# Shaping a nanobody against a DUF3224 protein

A tyrosine sat on one strand of the target, in a site otherwise rich in methionine, isoleucine and small side chains. The target was a DUF3224 domain-containing protein from the Telluria group, and the binder was a nanobody. Every structure here, and every gain, loss or tie, was a computational estimate rather than a measurement.

Target sequence: MLRASGPFEIAIIPAGAPEKEGRTAIARMALDKQYRGELTAAGKGTMLTAVSDTKGSAAYVAIERVSGTLAGRKGSFVLQHAGTMQGGTSRALITIVPDSGTEELSGITGSLALTVVDGKHFYALVYALGH

Starting nanobody: QVQLVESGGGLVQAGGSLRLSCAASERLDDSYKMGWFRQAPGKEREFVAAINLRSGSTDYADSVKGRFTISRDNNKNTISLQMNSLKPEDTAVYYCAAWKVELVGGFYLGTTHWGQGTQVTVSS

Predicted starting complex, target first:
């Protein structure tokens, strides 16, 4: 497995009217990222969130297209996100959609971890290039 | 609960101007952005303009750049949208929004508040 890491910037903007039903508000958001470092790429996608009236209880899903260069290879791939928060503790899984790689990234598989250090956002991509 | 109230909508001739205002029921902390969205009949709500409450930096949809100006009044918990050189295609319900995104352990948690909207009609 290969590894790439670095910082990224993110903007999230509401993309539609919010919906509240019962205890849960559901919203759609536009997702816009700029990855830097060994992954130098733009990430663009759509995020759906569900936020409970119970503090610290929420979930999100997203589909994000990443286009640019990865360790000198030009191409794109798609990430799928699924995350949950309960009691203020969160867990997220972000993986490359099967067969979403293009150009020099054809056959890419892997997963992405996100961290925050002193308010700055960092990614760690663990990936493989298949044949 | 934060409440947002828009005002200043109305009927105006093409080429004219309007100024919209949005008042928040309480002071929002500077992690928020505030801005304007609009929705024409049969269309999805679209972004118009935003202002970052910490930095004061602004952002605009391409369709309104050079014609619309977003501003804020720190003393009154309000933002305004100055709309100049109005066109019939600017006709829509204009909504104020306030939103922030918090990053908790790599999890993006969004909070959004919306106003009830104010109608802007631009006649040809």
């Amino acid at each position: 497995m290969l590894r790439a890491s670095g910082p990224f910037e993110i903007a999230i903007i509401p993309a539609g009217a919010p919906e509240k039903e019962g205890r849960t508000a559901i919203a759609r958001m536009a997702l816009d990222k700029q990855y830097r470092g060994e992954l130098t790429a733009a990430g663009k996608g759509t995020m759906l969130t569900a936020v409970s009236d119970t503090k610290g209880s929420a979930a999100y899903v997203a589909i994000e297209r990443v286009s640019g260069t990865l360790a000198g290879r030009k191409g794109s791939f798609v990430l799928q996100h699924a995350g949950t928060m309960q009691g203020g503790t969160s867990r997220a899984l972000i993986t490359i959609v099967p067969d979403s790689g293009t150009e020099e990234l054809s056959g890419i598989t892997g997963s992405l971890a996100l961290t925050v250090v002193d308010g700055k956002h960092f990614y760690a991509l663990v990936y493989a290039l298949g044949h | 609960q934060v409440q947002l109230v828009e005002s200043g909508g109305g009927l105006v001739q093409a080429g004219g101007s309007l100024r919209l205002s949005c008042a928040a029921s309480e002071r929002l902390d500077d992690s928020y952005k505030m801005g304007w969205f609009r929705q024409a009949p049969g269309k999805e709500r679209e972004f118009v303009a935003a202002i970052n409450l910490r930095s004061g930096s602004t952002d605009y949809a391409d369709s309104v750049k050079g014609r619309f100006t977003i501003s804020r009044d720190n003393n009154k918990n309000t933002i305004s949208l100055q709309m100049n050189s109005l066109k019939p295609e600017d006709t829509a319900v204009y909504y104020c929004a306030a939103w922030k995104v918090e990053l908790v352990g790599g999890f993006y948690l969004g909070t959004t508040h919306w106003g009830q909207g104010t109608q802007v009609t631009v006649s040809s």

Numbering ran sequentially along each chain and followed no antibody scheme. The binder's CDR3 loop lay across the target's strands, reaching that tyrosine, Y60, while its framework met target residues I13, P14, G16 to P18, and R28. Each mutant was built on the best design so far, called the baseline, and only an improvement was carried forward.

## 1. V101F

Binder V101 rested against target I12. The V101F mutant was predicted to come out level with the baseline. The ring also reached target M29 and M47, so there appeared to be room for it, but the extra contact brought no clear benefit.

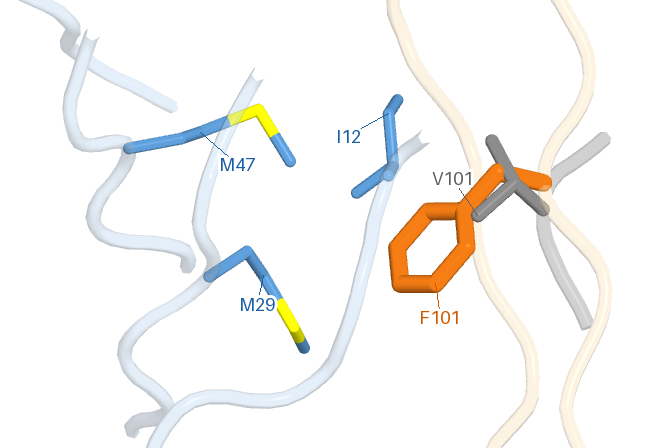
V101F beside target I12, M29 and M47, with the old side chain gray, the new one orange and the target's residues blue. The close-ups each come from a single predicted structure, whose polar contacts are dashed; a bond that most other predictions lack is treated as absent in the text.

## 2. G105L, Y108F and L109V

Binder Y108 lay against target I10, I12, M47 and L114, while G105 grazed target S90 and L109 grazed target V51 and A58. Swapping in G105L, Y108F and L109V was expected to leave a far weaker binder. The mutant could not be placed reliably on the target, so no contacts explained the loss.

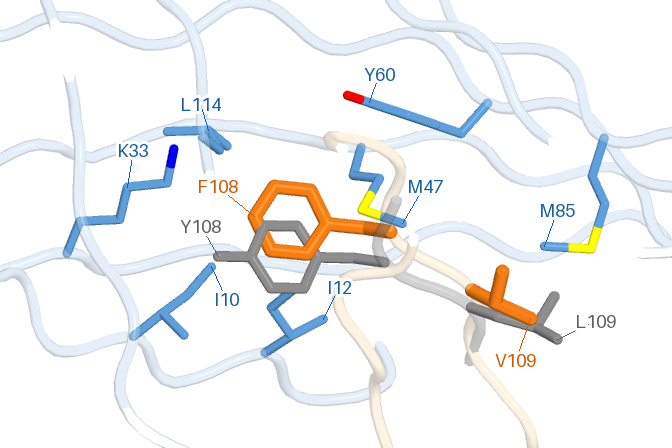
Y108F and L109V, with target residues including I10, M47, Y60 and M85.

## 3. F107V

Binder F107 covered target A58 to Y60, G83 to M85, and S90. F107V seemed favorable to predicted binding and entered the baseline. Valine kept target Y60, G83, T84 and S90, and binder L109 now settled on target M85. The smaller side chain may have fitted this surface better and made room for its neighbor.

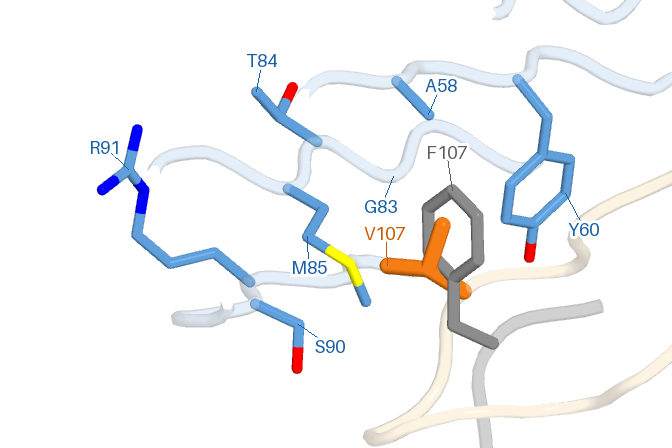
F107V among target A58, Y60, G83, T84, M85 and S90.

## 4. V107K and Y108W

Binder V107 and Y108 both touched target Y60, each within its own patch. With V107K and Y108W, the nanobody was predicted to bind far less readily. No dependable arrangement of the complex emerged. Burying a charge or crowding in a larger ring could each have been costly, but the two were not separated.

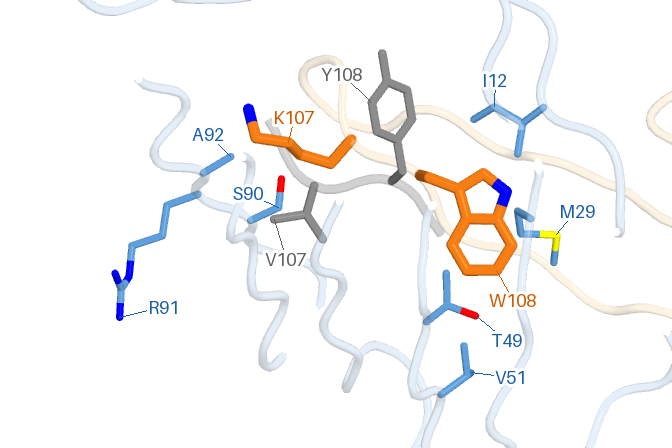
V107K and Y108W, with target residues including I12, M29, S90 and R91.

## 5. V101F and Y108F

Binder V101 touched target I12, and Y108 touched target I10, I12, M47, Y60 and L114. Once the binder acquired V101F and Y108F, the modelled complex was about as stable as before. F101 added target M29, and F108 kept the tyrosine's partners, suggesting that the ring mattered more than its hydroxyl.

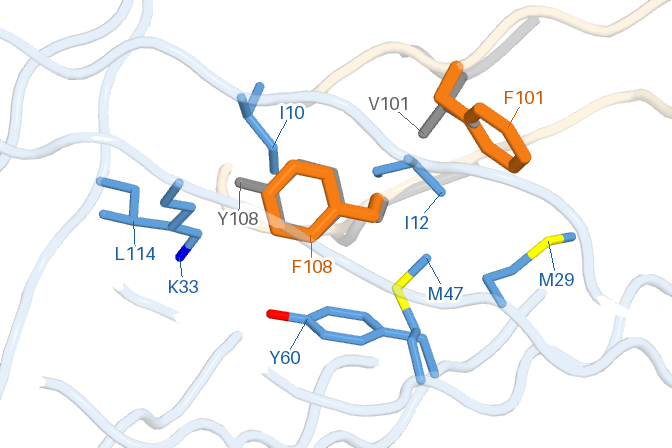
V101F and Y108F near target I10, I12, M29, M47 and Y60.

## 6. V107Y

Binder V107 sat on target Y60, G83, T84 and S90. The V107Y form was computed to grip the target far less tightly. Yet tyrosine added target A58, A59 and M85, with a hydrogen bond to the A59 backbone. As with phenylalanine, wider contact lost to valine, perhaps because a bulky ring strained the loop's fit.

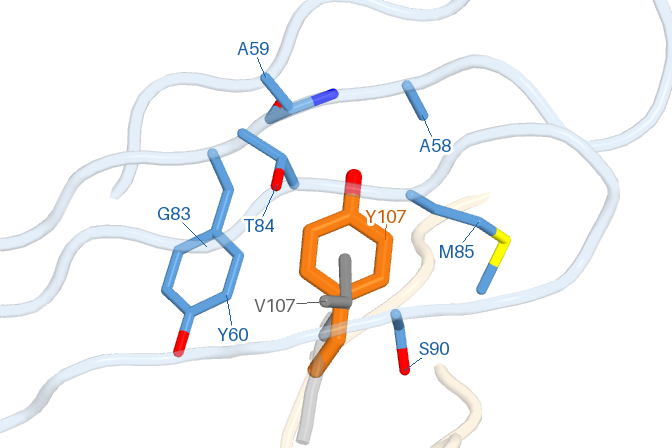
V107Y against target A58, A59, Y60, M85 and S90.

## 7. G105D, V107F and L109T

The backbone of binder G105 hydrogen-bonded to target S90, V107 lay beside target Y60, and L109 leaned on target M85. The mutant with G105D, V107F and L109T was predicted to fall behind the baseline.

F107 regained its broad footprint, and binder Y108 formed a hydrogen bond to target K33. However, D105 lost the bond to S90, T109 only brushed M85, and binder V104 left that methionine. Poorer coverage of M85 may have added to the cost of restoring the ring.

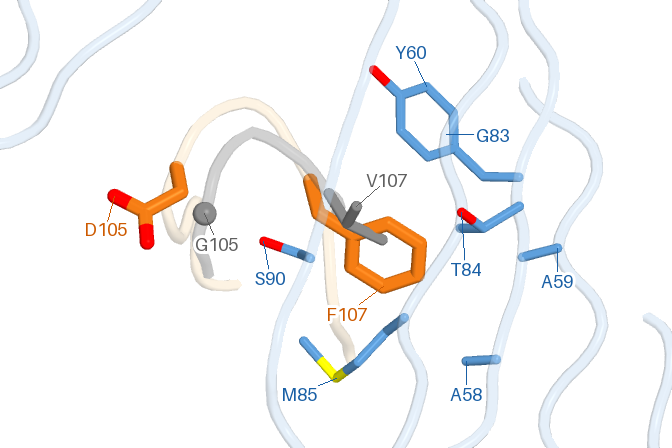
G105D and V107F, with target residues including Y60, M85 and S90.

## 8. W99N and G106Q

Binder W99 lay on target P14 and hydrogen-bonded to the target I12 backbone, while G106 skimmed target Y60 and A92. Introducing W99N and G106Q was expected to give a much weaker binder. Its position on the target was uncertain. Losing the aromatic surface or adding a side chain at a tight spot could have been responsible.

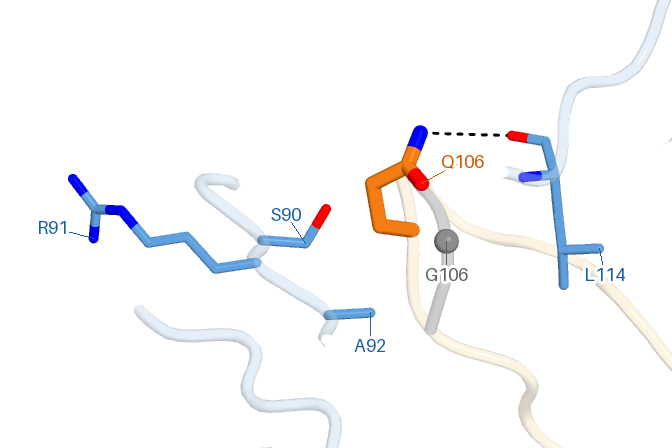
G106Q near target S90, R91, A92 and L114.

## 9. L109G

Binder L109 pressed against target M85. L109G appeared strongly unfavorable to computed binding. Glycine made no lasting contact, although binder V107 picked up target R91 and A92. Removing the side chain probably sacrificed hydrophobic packing and made the loop more flexible, raising the cost of ordering it.

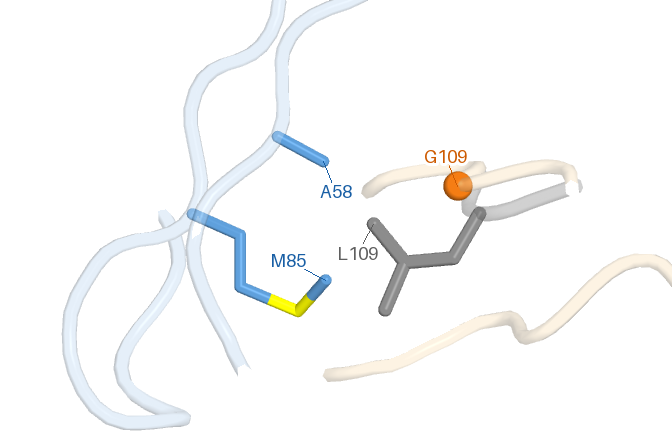
L109G beside target A58 and M85.

## 10. W99L

Binder W99 engaged target P14 and the backbone of target I12. Carrying W99L, the nanobody was predicted to bind much less readily. No trustworthy geometry was obtained. Leucine is hydrophobic but has neither a flat ring nor a side-chain hydrogen-bond donor, so hydrophobicity alone seemed insufficient here.

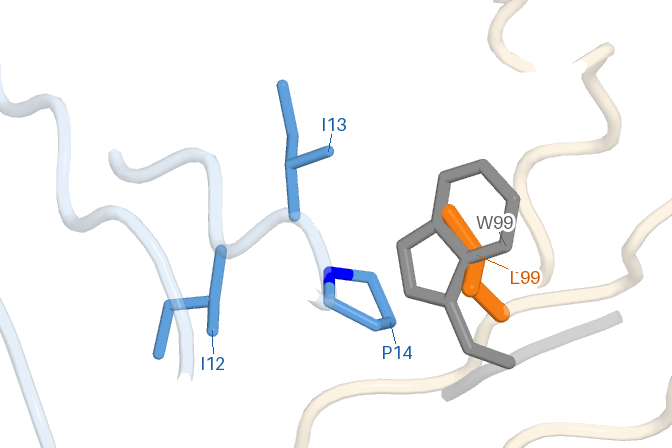
W99L beside target I12, I13 and P14.

## 11. W99F and G110V

Binder W99 still met target I12 and P14, while G110 scarcely reached target M29 and V51. With W99F and G110V, the complex was predicted to be more stable, and both joined the baseline.

F99 gave up the hydrogen bond but lay against target I13 and P14, and V110 rested on target M29. Binder L103 also gained target T115. Aromatic faces pack well on proline, which may explain why phenylalanine was accepted where leucine was not. Neither substitution was tested alone, so the credit could not be divided.

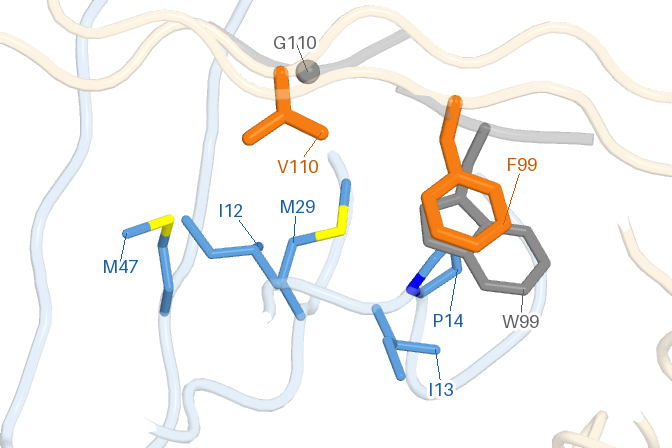
W99F and G110V with target I12, I13, P14, M29 and M47.

## 12. V104L and L109I

Binder V104 and L109 both touched target M85, and the V104 backbone bonded to target S90. The form bearing V104L and L109I was computed to grip about as tightly as the baseline. Those contacts all persisted, suggesting that the flexible methionine accommodated modest changes in aliphatic shape.

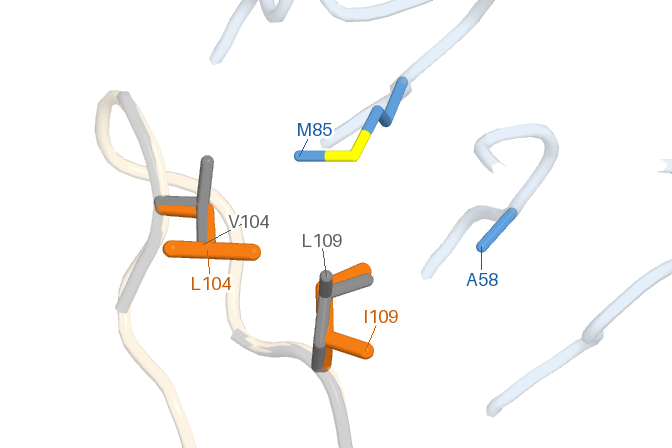
V104L and L109I near target A58 and M85.

## 13. V101F, G105R and L109V

Binder V101 met target I12, G105 bonded through its backbone to target S90, and L109 met target M85. The combination of V101F, G105R and L109V came out ahead in the prediction and became the baseline.

F101 added target I10, while R105 and V109 preserved their predecessors' contacts. Binder V110 gained target T49, and V104 lost its bond to target S90. V101F had been neutral earlier, hinting that the other substitutions or the changed surroundings mattered. The arginine showed no salt bridge that would explain the gain.

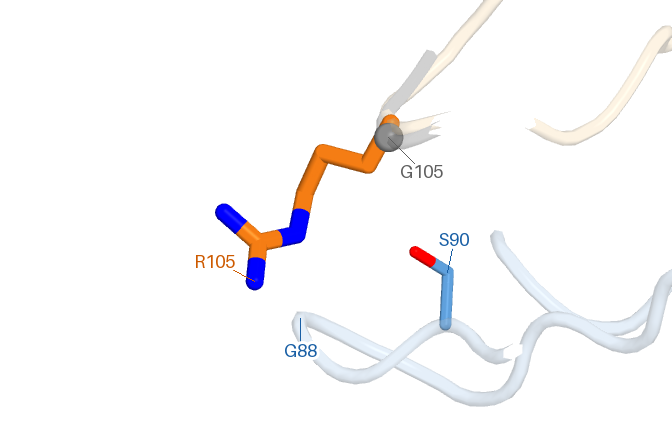
G105R beside target G88 and S90.

## 14. V104M and R105T

Binder V104 touched target M85, and the R105 backbone bonded to target S90. Swapping in V104M and R105T was expected to weaken binding greatly. Both contacts survived and M104 added a backbone bond to S90, although binder V110 lost target T49. These small shifts did not explain so large a drop.

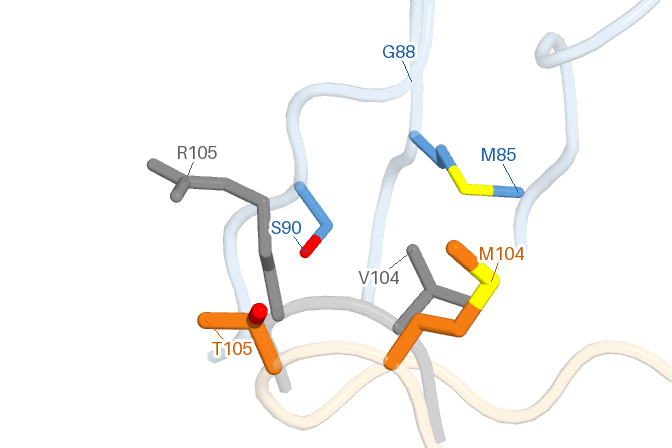
V104M and R105T near target M85, G88 and S90.

## 15. F101I, R105Y and Y108D

Binder F101 and Y108 shared target I10 and I12, while R105 bonded to target S90. Together, F101I, R105Y and Y108D seemed highly unfavorable to predicted binding. The mutant found no convincing placement. Putting aspartate's charge into a hydrophobic patch was a plausible cause, though it was not isolated.

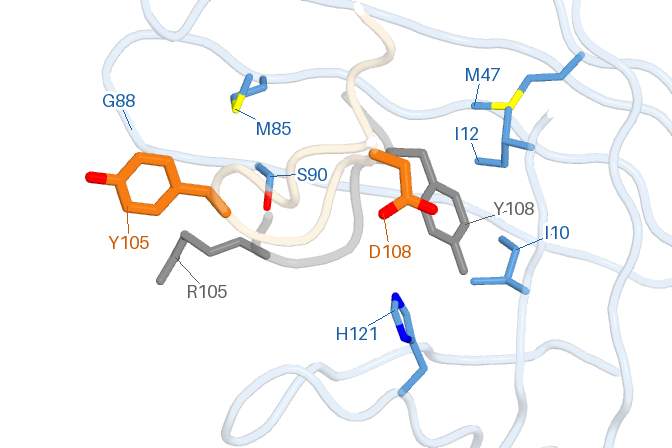
R105Y and Y108D, with target residues including I10, I12, M47 and S90.

## 16. Y108S

Binder Y108 nestled among target I10, I12, M47, Y60 and L114. With Y108S alone, the nanobody was predicted to bind far less readily. Its bound structure remained unclear. Serine was probably too small and polar to fill a space that either tyrosine or phenylalanine could occupy.

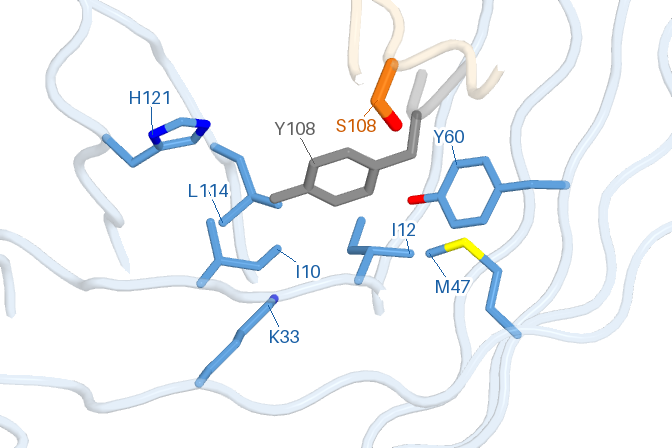
Y108S laid onto the baseline's pose, among target I10, I12, M47, Y60 and L114.

## 17. F101W and L103G

Binder F101 touched target I10 and I12, and L103 lay along target L114 to V116. After F101W and L103G, the modelled complex was far less stable. W101 added target A11 and new backbone hydrogen bonds appeared elsewhere, but G103 only grazed target V116. Losing leucine's packing was a likely cause, although tryptophan's bulk could have contributed.

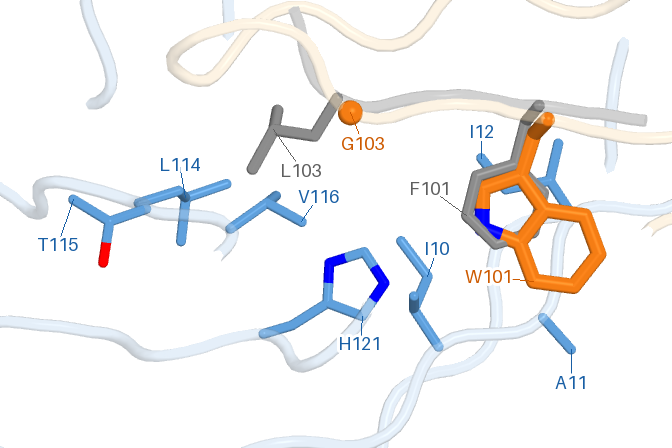
F101W and L103G with target I10 to I12 and L114 to V116.

## The resulting design

Mutant 13 was the best design overall and was predicted to bind far better than the starting nanobody. It carried W99F, V101F, G105R, F107V, L109V and G110V.

Final sequence: QVQLVESGGGLVQAGGSLRLSCAASERLDDSYKMGWFRQAPGKEREFVAAINLRSGSTDYADSVKGRFTISRDNNKNTISLQMNSLKPEDTAVYYCAAFKFELVRGVYVVTTHWGQGTQVTVSS

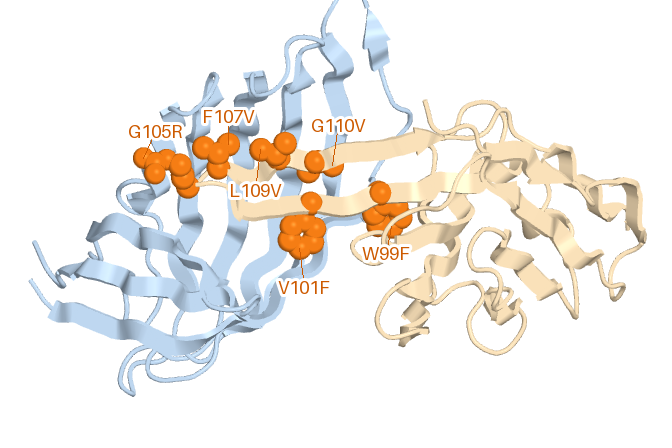
The whole final complex, with the target pale blue, the binder pale orange and the side chains that differ from the start as orange spheres.

## What this target wanted from a binder

The predictions favored a largely hydrophobic CDR3 with side chains sized to each patch. Aromatic rings suited binder position 99, over target P14, and position 108, where tyrosine or phenylalanine met target I10, I12, M47, Y60 and L114. Position 107, against target Y60, G83 and T84, preferred compact valine to either of those rings.

Branched aliphatic residues at binder positions 104 and 109 covered target M85, L103 lay along target L114 to V116, and V110 reached target M29 and T49. Binder F101, R105 and V110 were favored only as parts of combinations. The unchanged framework packed around target I13 to P18 and supplied a salt bridge from binder E44 to target R28.

The clearest things to avoid in the binder were leucine at 99, tyrosine at 107, serine at 108 and glycine at 109. Combinations that put a charge at 107 or 108, removed the side chain at 103, or paired M104 with T105 also fared badly. Additional contacts or hydrogen bonds did not by themselves improve predicted binding.